# Editing a nanobody against a DUF2922 domain-containing protein

The target is a DUF2922 domain-containing protein from Eubacteriales, possibly a single domain of it: MAKSLIMVFQNEAGKNVSISIPNVKDEITENDVKVVMQNIIEKNIFTSTGGDLITIMSAQVVNRDVQELSVR

The starting binder is a nanobody, numbered sequentially along its chain rather than by an antibody scheme: EVQLVESGGGQVETGGSLRLSCQASGSISSILLMAWFRQRPGKEREFVATILTGGDETTYGSSVKGRFTISRDNAKSTVYLQMNSLKPEDTAVYYCYALGLRSDSWGQGTQVTVSS

Predicted complex (target, then binder):
């Protein structure tokens, strides 16, 4: 079952930047994600055209189920 | 707990190439991304490149984009940094970094020296 963690930040220019991590298998808690997002900001792990990521905006976990249909 | 071991550093002339390796061990299934940082003489540690563990997405610092390539070999639990067209300003200690859901880890660092 494919599960994605989507984290949304705001950069120095006020624009939203999304980072999506696919195939997360562990149990995910809100506190875990908050710490991850804080580390991303503090370590300056990502760059954007509008500057560094400076604000945590939102996060979500997306489950996607795929049913293959027999069309052949 | 994740342990990171870097290798592949050394001395090279301007315009040359090196490939750094970072092997992860321990609780590697919890790693969300791996990255390379560097610390140039007299400077703070700065971001070089990152790769997401669950996909192919990569991001590069502006000073290395086009010259450096990050990649991984999941079978070996190893992340690589291919450094081409090296310049004296690339001289630094390069650190491997792993960010997990509940912890992060740093490698010991490997020295890269680019002579003019």

Every structure and outcome here comes from computed predictions of the interface, not from measurements of binding.

## 1. Gly54 to Trp

Changing Gly54 to Trp in the binder's CDR2 leaves the ranking about the same. The glycine forms a backbone hydrogen bond with target Asn23, whereas the tryptophan rests against that residue without the bond. Elsewhere, binder Phe47 shifts from target Thr47 to Asn44, binder Thr59 picks up Thr47, and binder Leu52 loses target Ile21. These gains and losses may roughly cancel, and the starting design remains the best so far.

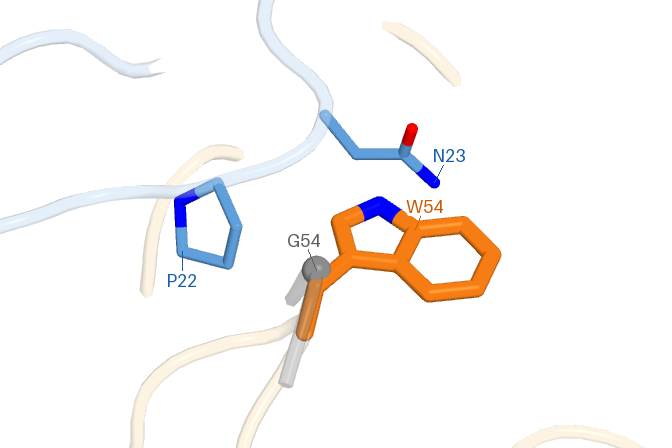
Gly54 to Trp beside target Pro22 and Asn23, with the old side chain in gray, the new one in orange and the target's residues in blue. The close-ups each come from a single predicted structure, whose polar contacts are dashed; the text goes by what most predictions agree on, which may be fewer bonds.

## 2. Ser29 to Asn

With Ser29 changed to Asn in CDR1, predicted affinity is essentially unchanged. The serine only grazes target Asp26, and the asparagine has no consistent partner. Binder Arg102 gains a salt bridge to Asp26, but this brings no overall advantage, so Ser29 stays.

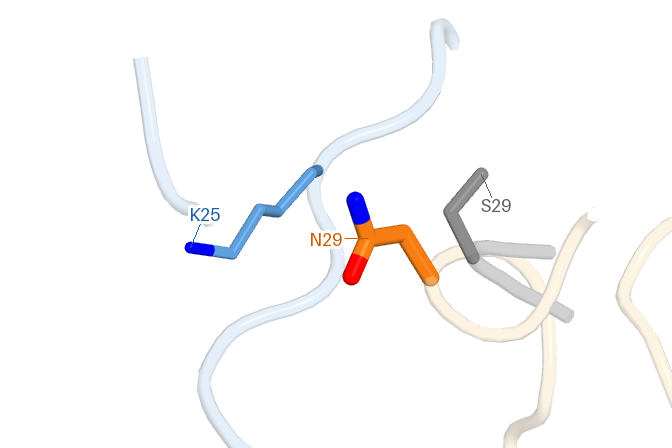
Ser29 to Asn, shown with target Lys25.

## 3. Leu32 to Glu

The edit of Leu32 to Glu, also in CDR1, is predicted to impair binding. Leucine sits against target Ile21, Val24 and Val36, a hydrophobic patch where strand and helix meet. The glutamate variant cannot be placed reliably on the target, so its contacts are unknown. Burying a charge among these nonpolar side chains would probably be costly, and the edit is dropped.

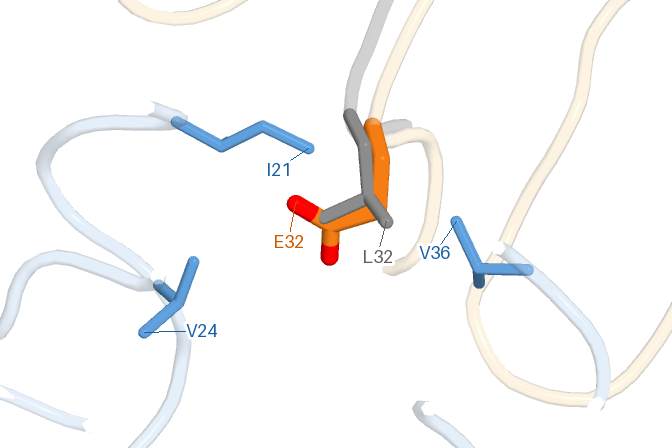
Leu32 to Glu, shown with target Ile21, Val24 and Val36.

## 4. Leu101 to Lys

A variant with Leu101 changed to Lys in CDR3 ranks lower. The leucine lies against target Ile28 and Asp32, while the lysine variant yields no trustworthy arrangement of the complex. Lysine could in principle pair with the aspartate, but binder Arg102 already does so. Leucine's nonpolar fit beside Ile28 may matter more than another charge, and it is retained.

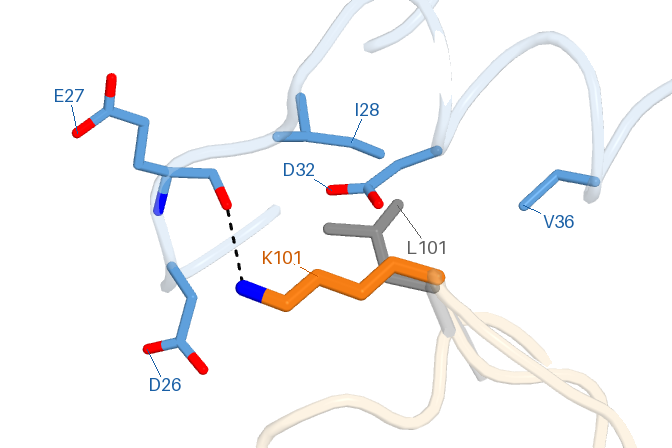
Leu101 to Lys near target Glu27, Ile28, Asp32 and Val36.

## 5. Leu32 to Tyr

Changing Leu32 to Tyr gives a variant that is predicted to bind more weakly. As with glutamate, the model finds no dependable placement to compare with leucine's contacts to target Ile21, Val24 and Val36. Tyrosine is uncharged, but it has a rigid ring and a polar tip. The patch therefore seems to favor a compact aliphatic side chain, and Leu32 stays.

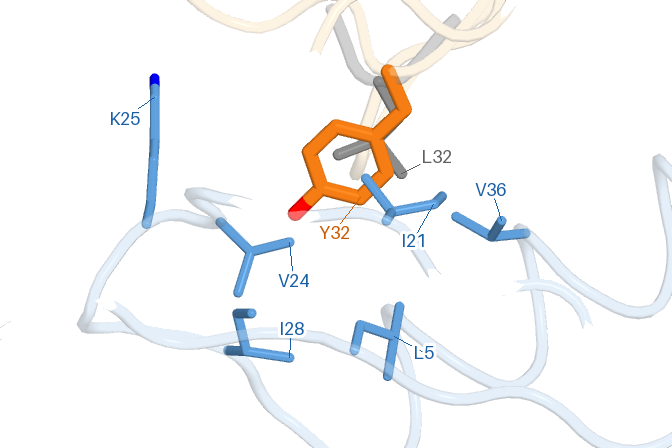
Leu32 to Tyr, shown with target Leu5, Ile21, Val24 and Val36.

## 6. Thr59 to Leu

Editing Thr59 to Leu in CDR2 lowers predicted affinity. Both side chains touch target Phe46, and no other contact changes. A more hydrophobic residue might seem a natural partner for that aromatic ring, and the contacts do not explain why it fares worse. Threonine is kept.

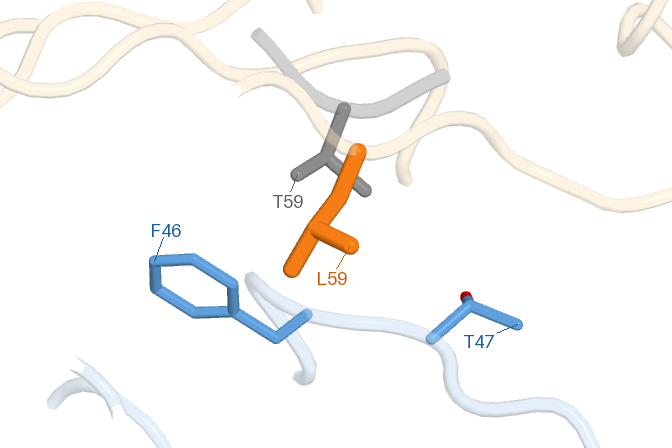
Thr59 to Leu beside target Phe46 and Thr47.

## 7. Gly100 to Ile

The variant carrying Gly100 to Ile in CDR3 is predicted to bind worse. Isoleucine, like glycine, only brushes target Val36, so the added bulk finds little to do. Meanwhile, binder Arg102 loses its hydrogen bond to the backbone of target Glu27, and binder Leu32 loses target Val24. Glycine permits backbone angles that a branched residue resists, so it may help CDR3 hold its shape. It stays in place.

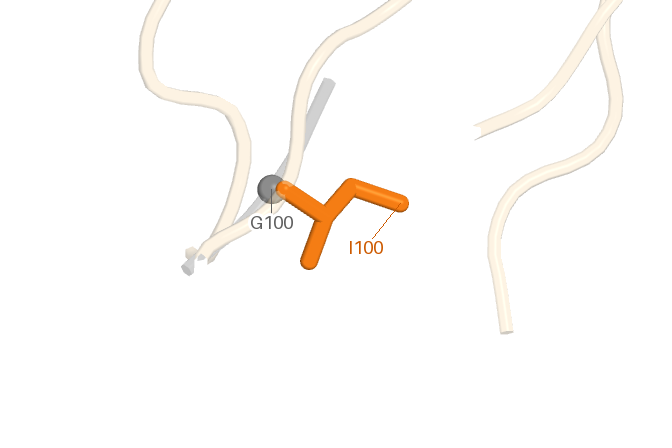
Gly100 to Ile, with no target residue close enough to be drawn.

## 8. Ser30 to Glu

Changing Ser30 to Glu in CDR1 yields a variant that ranks lower. The serine makes glancing contact with target Asp26, but the glutamate settles on no partner, and binder Leu32 again loses target Val24. Repulsion is a plausible cause, since the target loop here carries both Asp26 and Glu27. The edit is set aside.

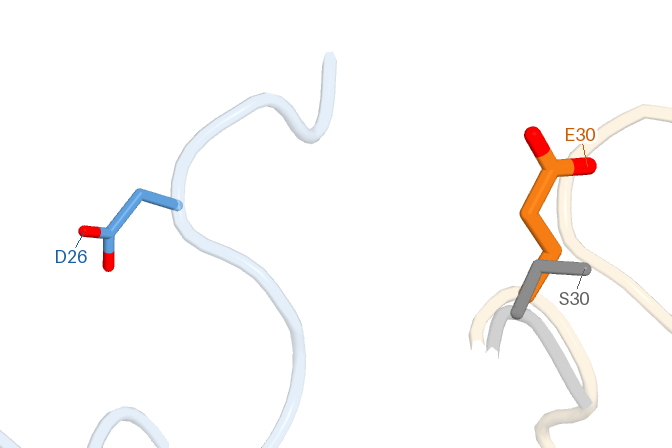
Ser30 to Glu, shown with target Asp26.

## 9. Gly54 to Ser

Gly54 to Ser in CDR2 makes little difference to predicted binding. The backbone hydrogen bond to target Asn23 gives way to a contact with Pro22. Binder Thr50 gains a hydrogen bond to the backbone of target Ile45, while binder Leu32 loses target Val24, which shows that this loss does not always lower the ranking. Position 54 accepts both serine and tryptophan without benefit, and the starting design is still the best so far.

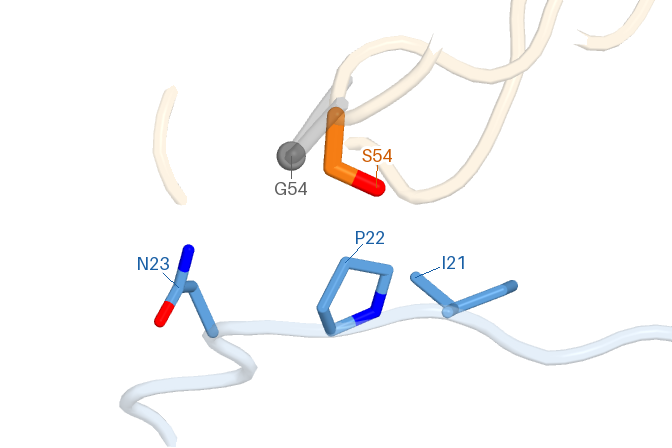
Gly54 to Ser beside target Ile21, Pro22 and Asn23.

## 10. Leu52 to Ile

The edit of Leu52 to Ile in CDR2 is predicted to improve binding. Leucine touches target Ile21, and isoleucine keeps that contact while also reaching Phe46. The two side chains are the same size, but isoleucine branches closer to the backbone. That shape appears better suited to bridging the target's strand and the loop bearing Phe46. This variant becomes the best design so far.

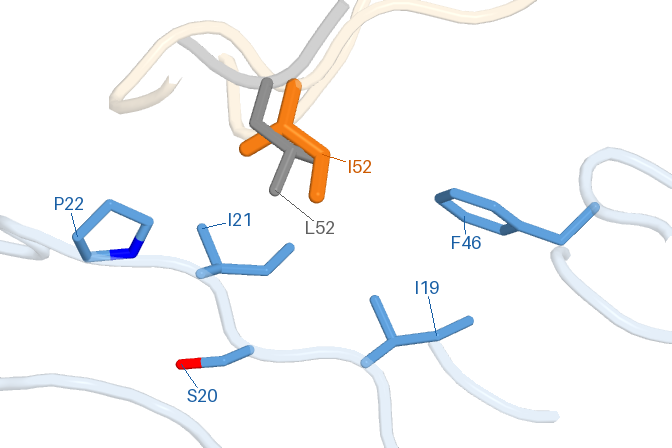
Leu52 to Ile, shown with target Ile19, Ile21, Pro22 and Phe46.

## 11. Leu101 to Phe

On the Ile52 design, changing Leu101 to Phe in CDR3 lowers predicted affinity. The ring keeps leucine's contacts with target Ile28 and Asp32 and extends to Leu5, Val24 and Val36. At the same time, binder Leu32 loses Val24, so the phenylalanine may be crowding a patch that is already occupied. Touching more of the target need not mean fitting it better, and Leu101 remains.

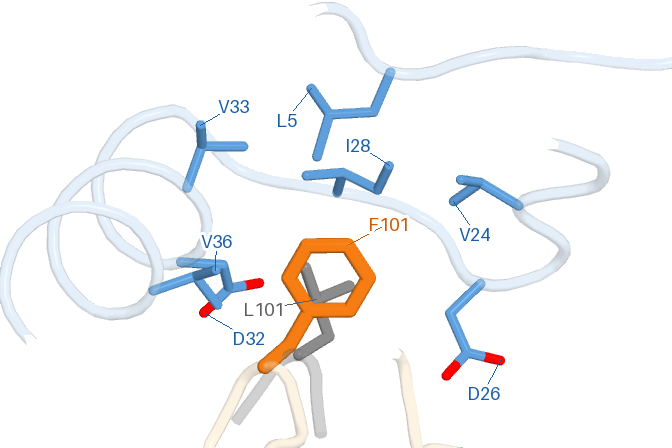
Leu101 to Phe among target Leu5, Val24, Ile28, Asp32 and Val36.

## 12. Gly54 to Pro and Leu101 to Ile

Combining Gly54 to Pro in CDR2 with Leu101 to Ile in CDR3 gives a variant that is predicted to bind more weakly. Proline rests against target Pro22, which glycine only skims in the best design so far. Isoleucine retains leucine's contacts with target Ile28 and Asp32, but neighboring Arg102 in the binder loses its hydrogen bond to the target's Glu27 backbone. Either a stiffer CDR2 or altered branching in CDR3 could be responsible. The effects cannot be separated, and neither edit is kept.

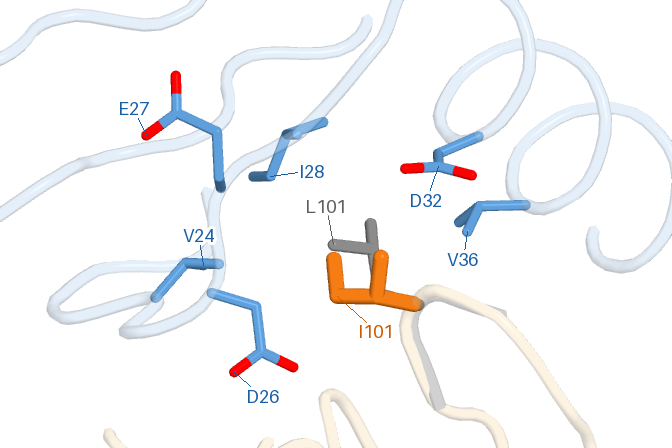
Leu101 to Ile, shown with target Glu27, Ile28, Asp32 and Val36.

## 13. Thr50 to Trp

With Thr50 changed to Trp in CDR2, the variant ranks lower. In the best design so far, threonine touches target Ile45 and Phe46 and forms a hydrogen bond with the Ile45 backbone. Tryptophan touches the same residues but gives up the bond. A small polar side chain probably suits this spot because it can satisfy the target's backbone while lying close to the loop. Thr50 stays.

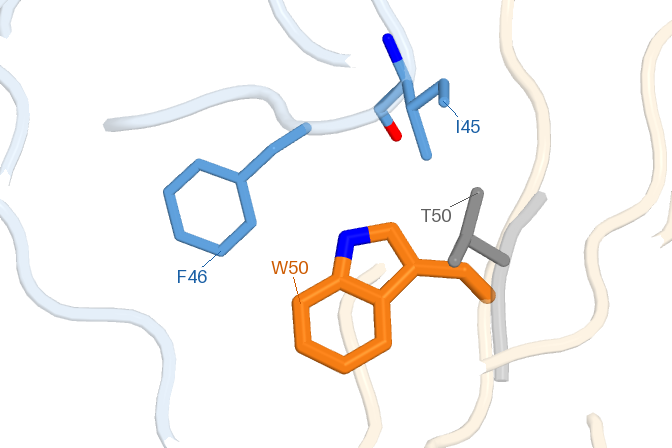
Thr50 to Trp beside target Ile45 and Phe46.

## 14. Leu32 to Trp and Thr50 to Trp

Pairing Leu32 to Trp in CDR1 with Thr50 to Trp in CDR2 is predicted to impair binding. Trp32 keeps target Ile21 and Val36 but trades Val24 for Leu5, and Trp50 again lacks the hydrogen bond to target Ile45. Other contacts disappear too: binder Leu33 with target Ile45, binder Phe37 with target Lys43, and binder Leu99 with target Asn39.

The two large rings may hinder close seating of the binder. Since Trp50 already ranks lower alone, the outcome cannot be pinned on Trp32. Both edits are discarded.

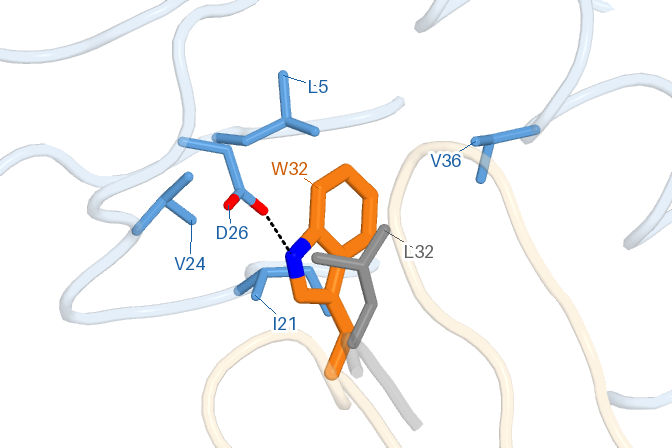
Leu32 to Trp, shown with target Leu5, Ile21, Val24 and Val36.

## 15. Asp56 to Pro

The variant with Asp56 changed to Pro in CDR2 ranks about level with the best design so far. Neither residue makes lasting contact with the target, which may be why removing a charge and restricting the backbone matter so little here. The edit is not carried forward.

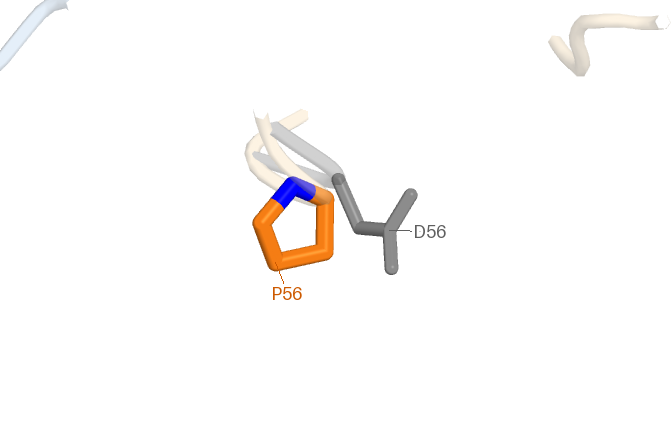
Asp56 to Pro, with no target residue near enough to be drawn.

## 16. Gly55 to Ser and Asp104 to Glu

Together, Gly55 to Ser in CDR2 and Asp104 to Glu in CDR3 give a variant that is predicted to bind more tightly. Serine sits against target Pro22, where glycine makes only marginal contact. Glutamate preserves aspartate's salt bridge with target Lys43, and its extra length may let the charges meet more comfortably. Either edit or both could account for the gain, as neither is tested alone. Both join Ile52 in the best design so far.

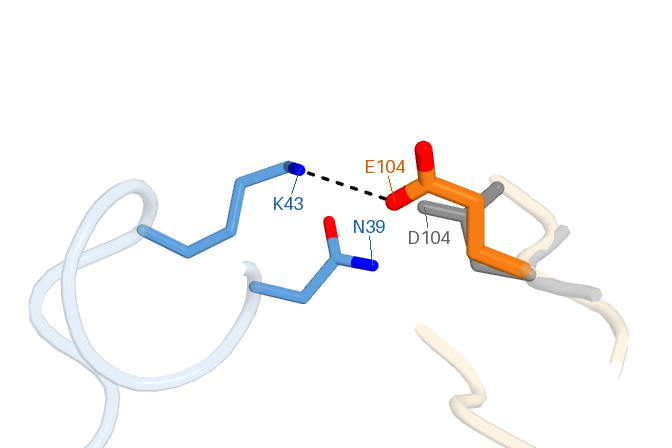
Asp104 to Glu beside target Asn39 and Lys43.

## 17. Ile52 to Leu

Changing Ile52 to Leu, which restores the original CDR2 residue, lowers predicted affinity. Isoleucine spans target Ile21 and Phe46, whereas leucine now touches Ile19 instead. Binder Leu32 also loses target Val24, and binder Leu33 loses target Phe46. Isoleucine thus outranks leucine both with and without Ser55 and Glu104, supporting the inference that its shape suits this site. Ile52 is retained.

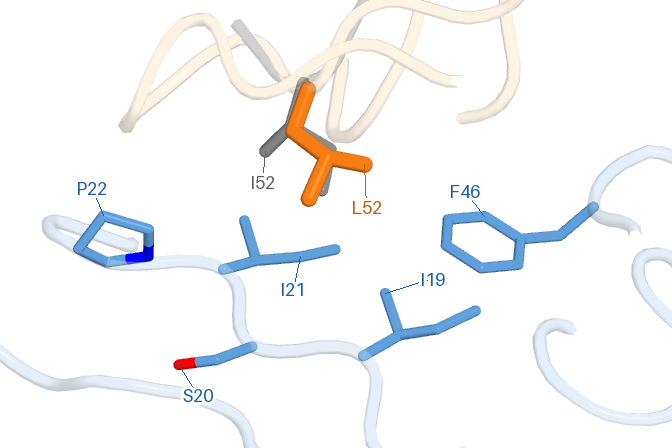
Ile52 to Leu, shown with target Ile19, Ile21 and Phe46.

## 18. Tyr97 to Trp

The variant with Tyr97 changed to Trp, at the base of CDR3, is predicted to bind better. Both rings lie against target Lys43 and Ile45, but the broader tryptophan may cover the lysine's hydrocarbon stem and the isoleucine more fully. Binder Phe37 also gains contact with target Ile45, binder Thr59 reaches target Thr47, and binder Glu104 adds a hydrogen bond to target Asn39. These adjustments suggest a closer fit around the end of the helix, and Trp97 is kept.

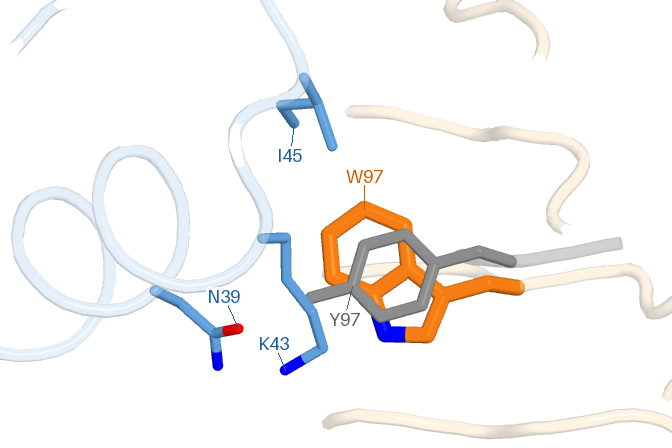
Tyr97 to Trp beside target Asn39, Lys43 and Ile45.

## The final design

The best design overall carries Leu52 to Ile, Gly55 to Ser, Tyr97 to Trp and Asp104 to Glu. It ranks far higher than the starting design, although its predicted interface is only moderately confident.

Its sequence is: EVQLVESGGGQVETGGSLRLSCQASGSISSILLMAWFRQRPGKEREFVATIITGSDETTYGSSVKGRFTISRDNAKSTVYLQMNSLKPEDTAVYYCWALGLRSESWGQGTQVTVSS

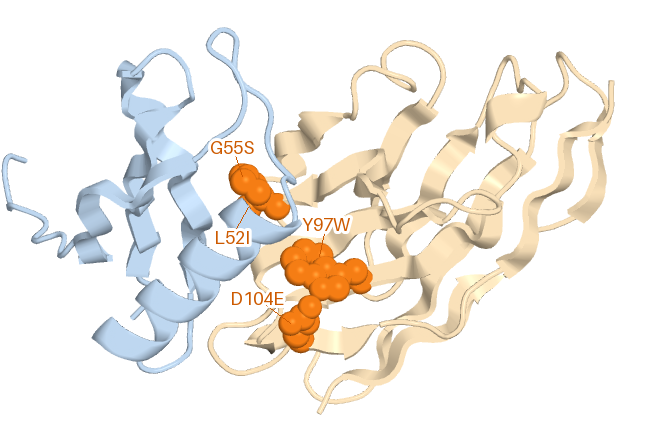
The whole final complex, with the target in pale blue, the binder in pale orange and the side chains that differ from the start as orange spheres.

## What this target wants from a binder

The predictions favor well-fitted aliphatic side chains along the target's hydrophobic surface. Binder Leu32 meets target Ile21 and Val24, Leu33 meets Ile21, Ile40 and Phe46, Ile52 bridges Ile21 and Phe46, and Leu101 lies against Ile28 and Asp32. Shape appears to matter as much as hydrophobicity, given the preference for isoleucine over leucine at position 52.

Around target Lys43 and Ile45, the modelled interface is aromatic. Tryptophan is preferred to tyrosine at binder position 97, alongside the unedited framework residues Phe37, Phe47 and Trp106. Threonine is favored at binder positions 50 and 59 beside target Phe46, with Thr50 bonding to the backbone of target Ile45.

Complementary charges complete the predicted interface. Binder Arg102 pairs with target Asp32 and bonds to the Glu27 backbone, while binder Glu104 engages target Lys43 and Asn39. Glu104 is favored as a pair with Ser55, which rests against target Pro22.

In the binder, the predictions argue against glutamate or tyrosine at position 32, lysine or phenylalanine at 101, tryptophan at 50, leucine at 59, isoleucine in place of Gly100, and glutamate at 30 near the target's acidic loop. The single edits tried at positions 29, 54 and 56 are tolerated but offer no predicted gain.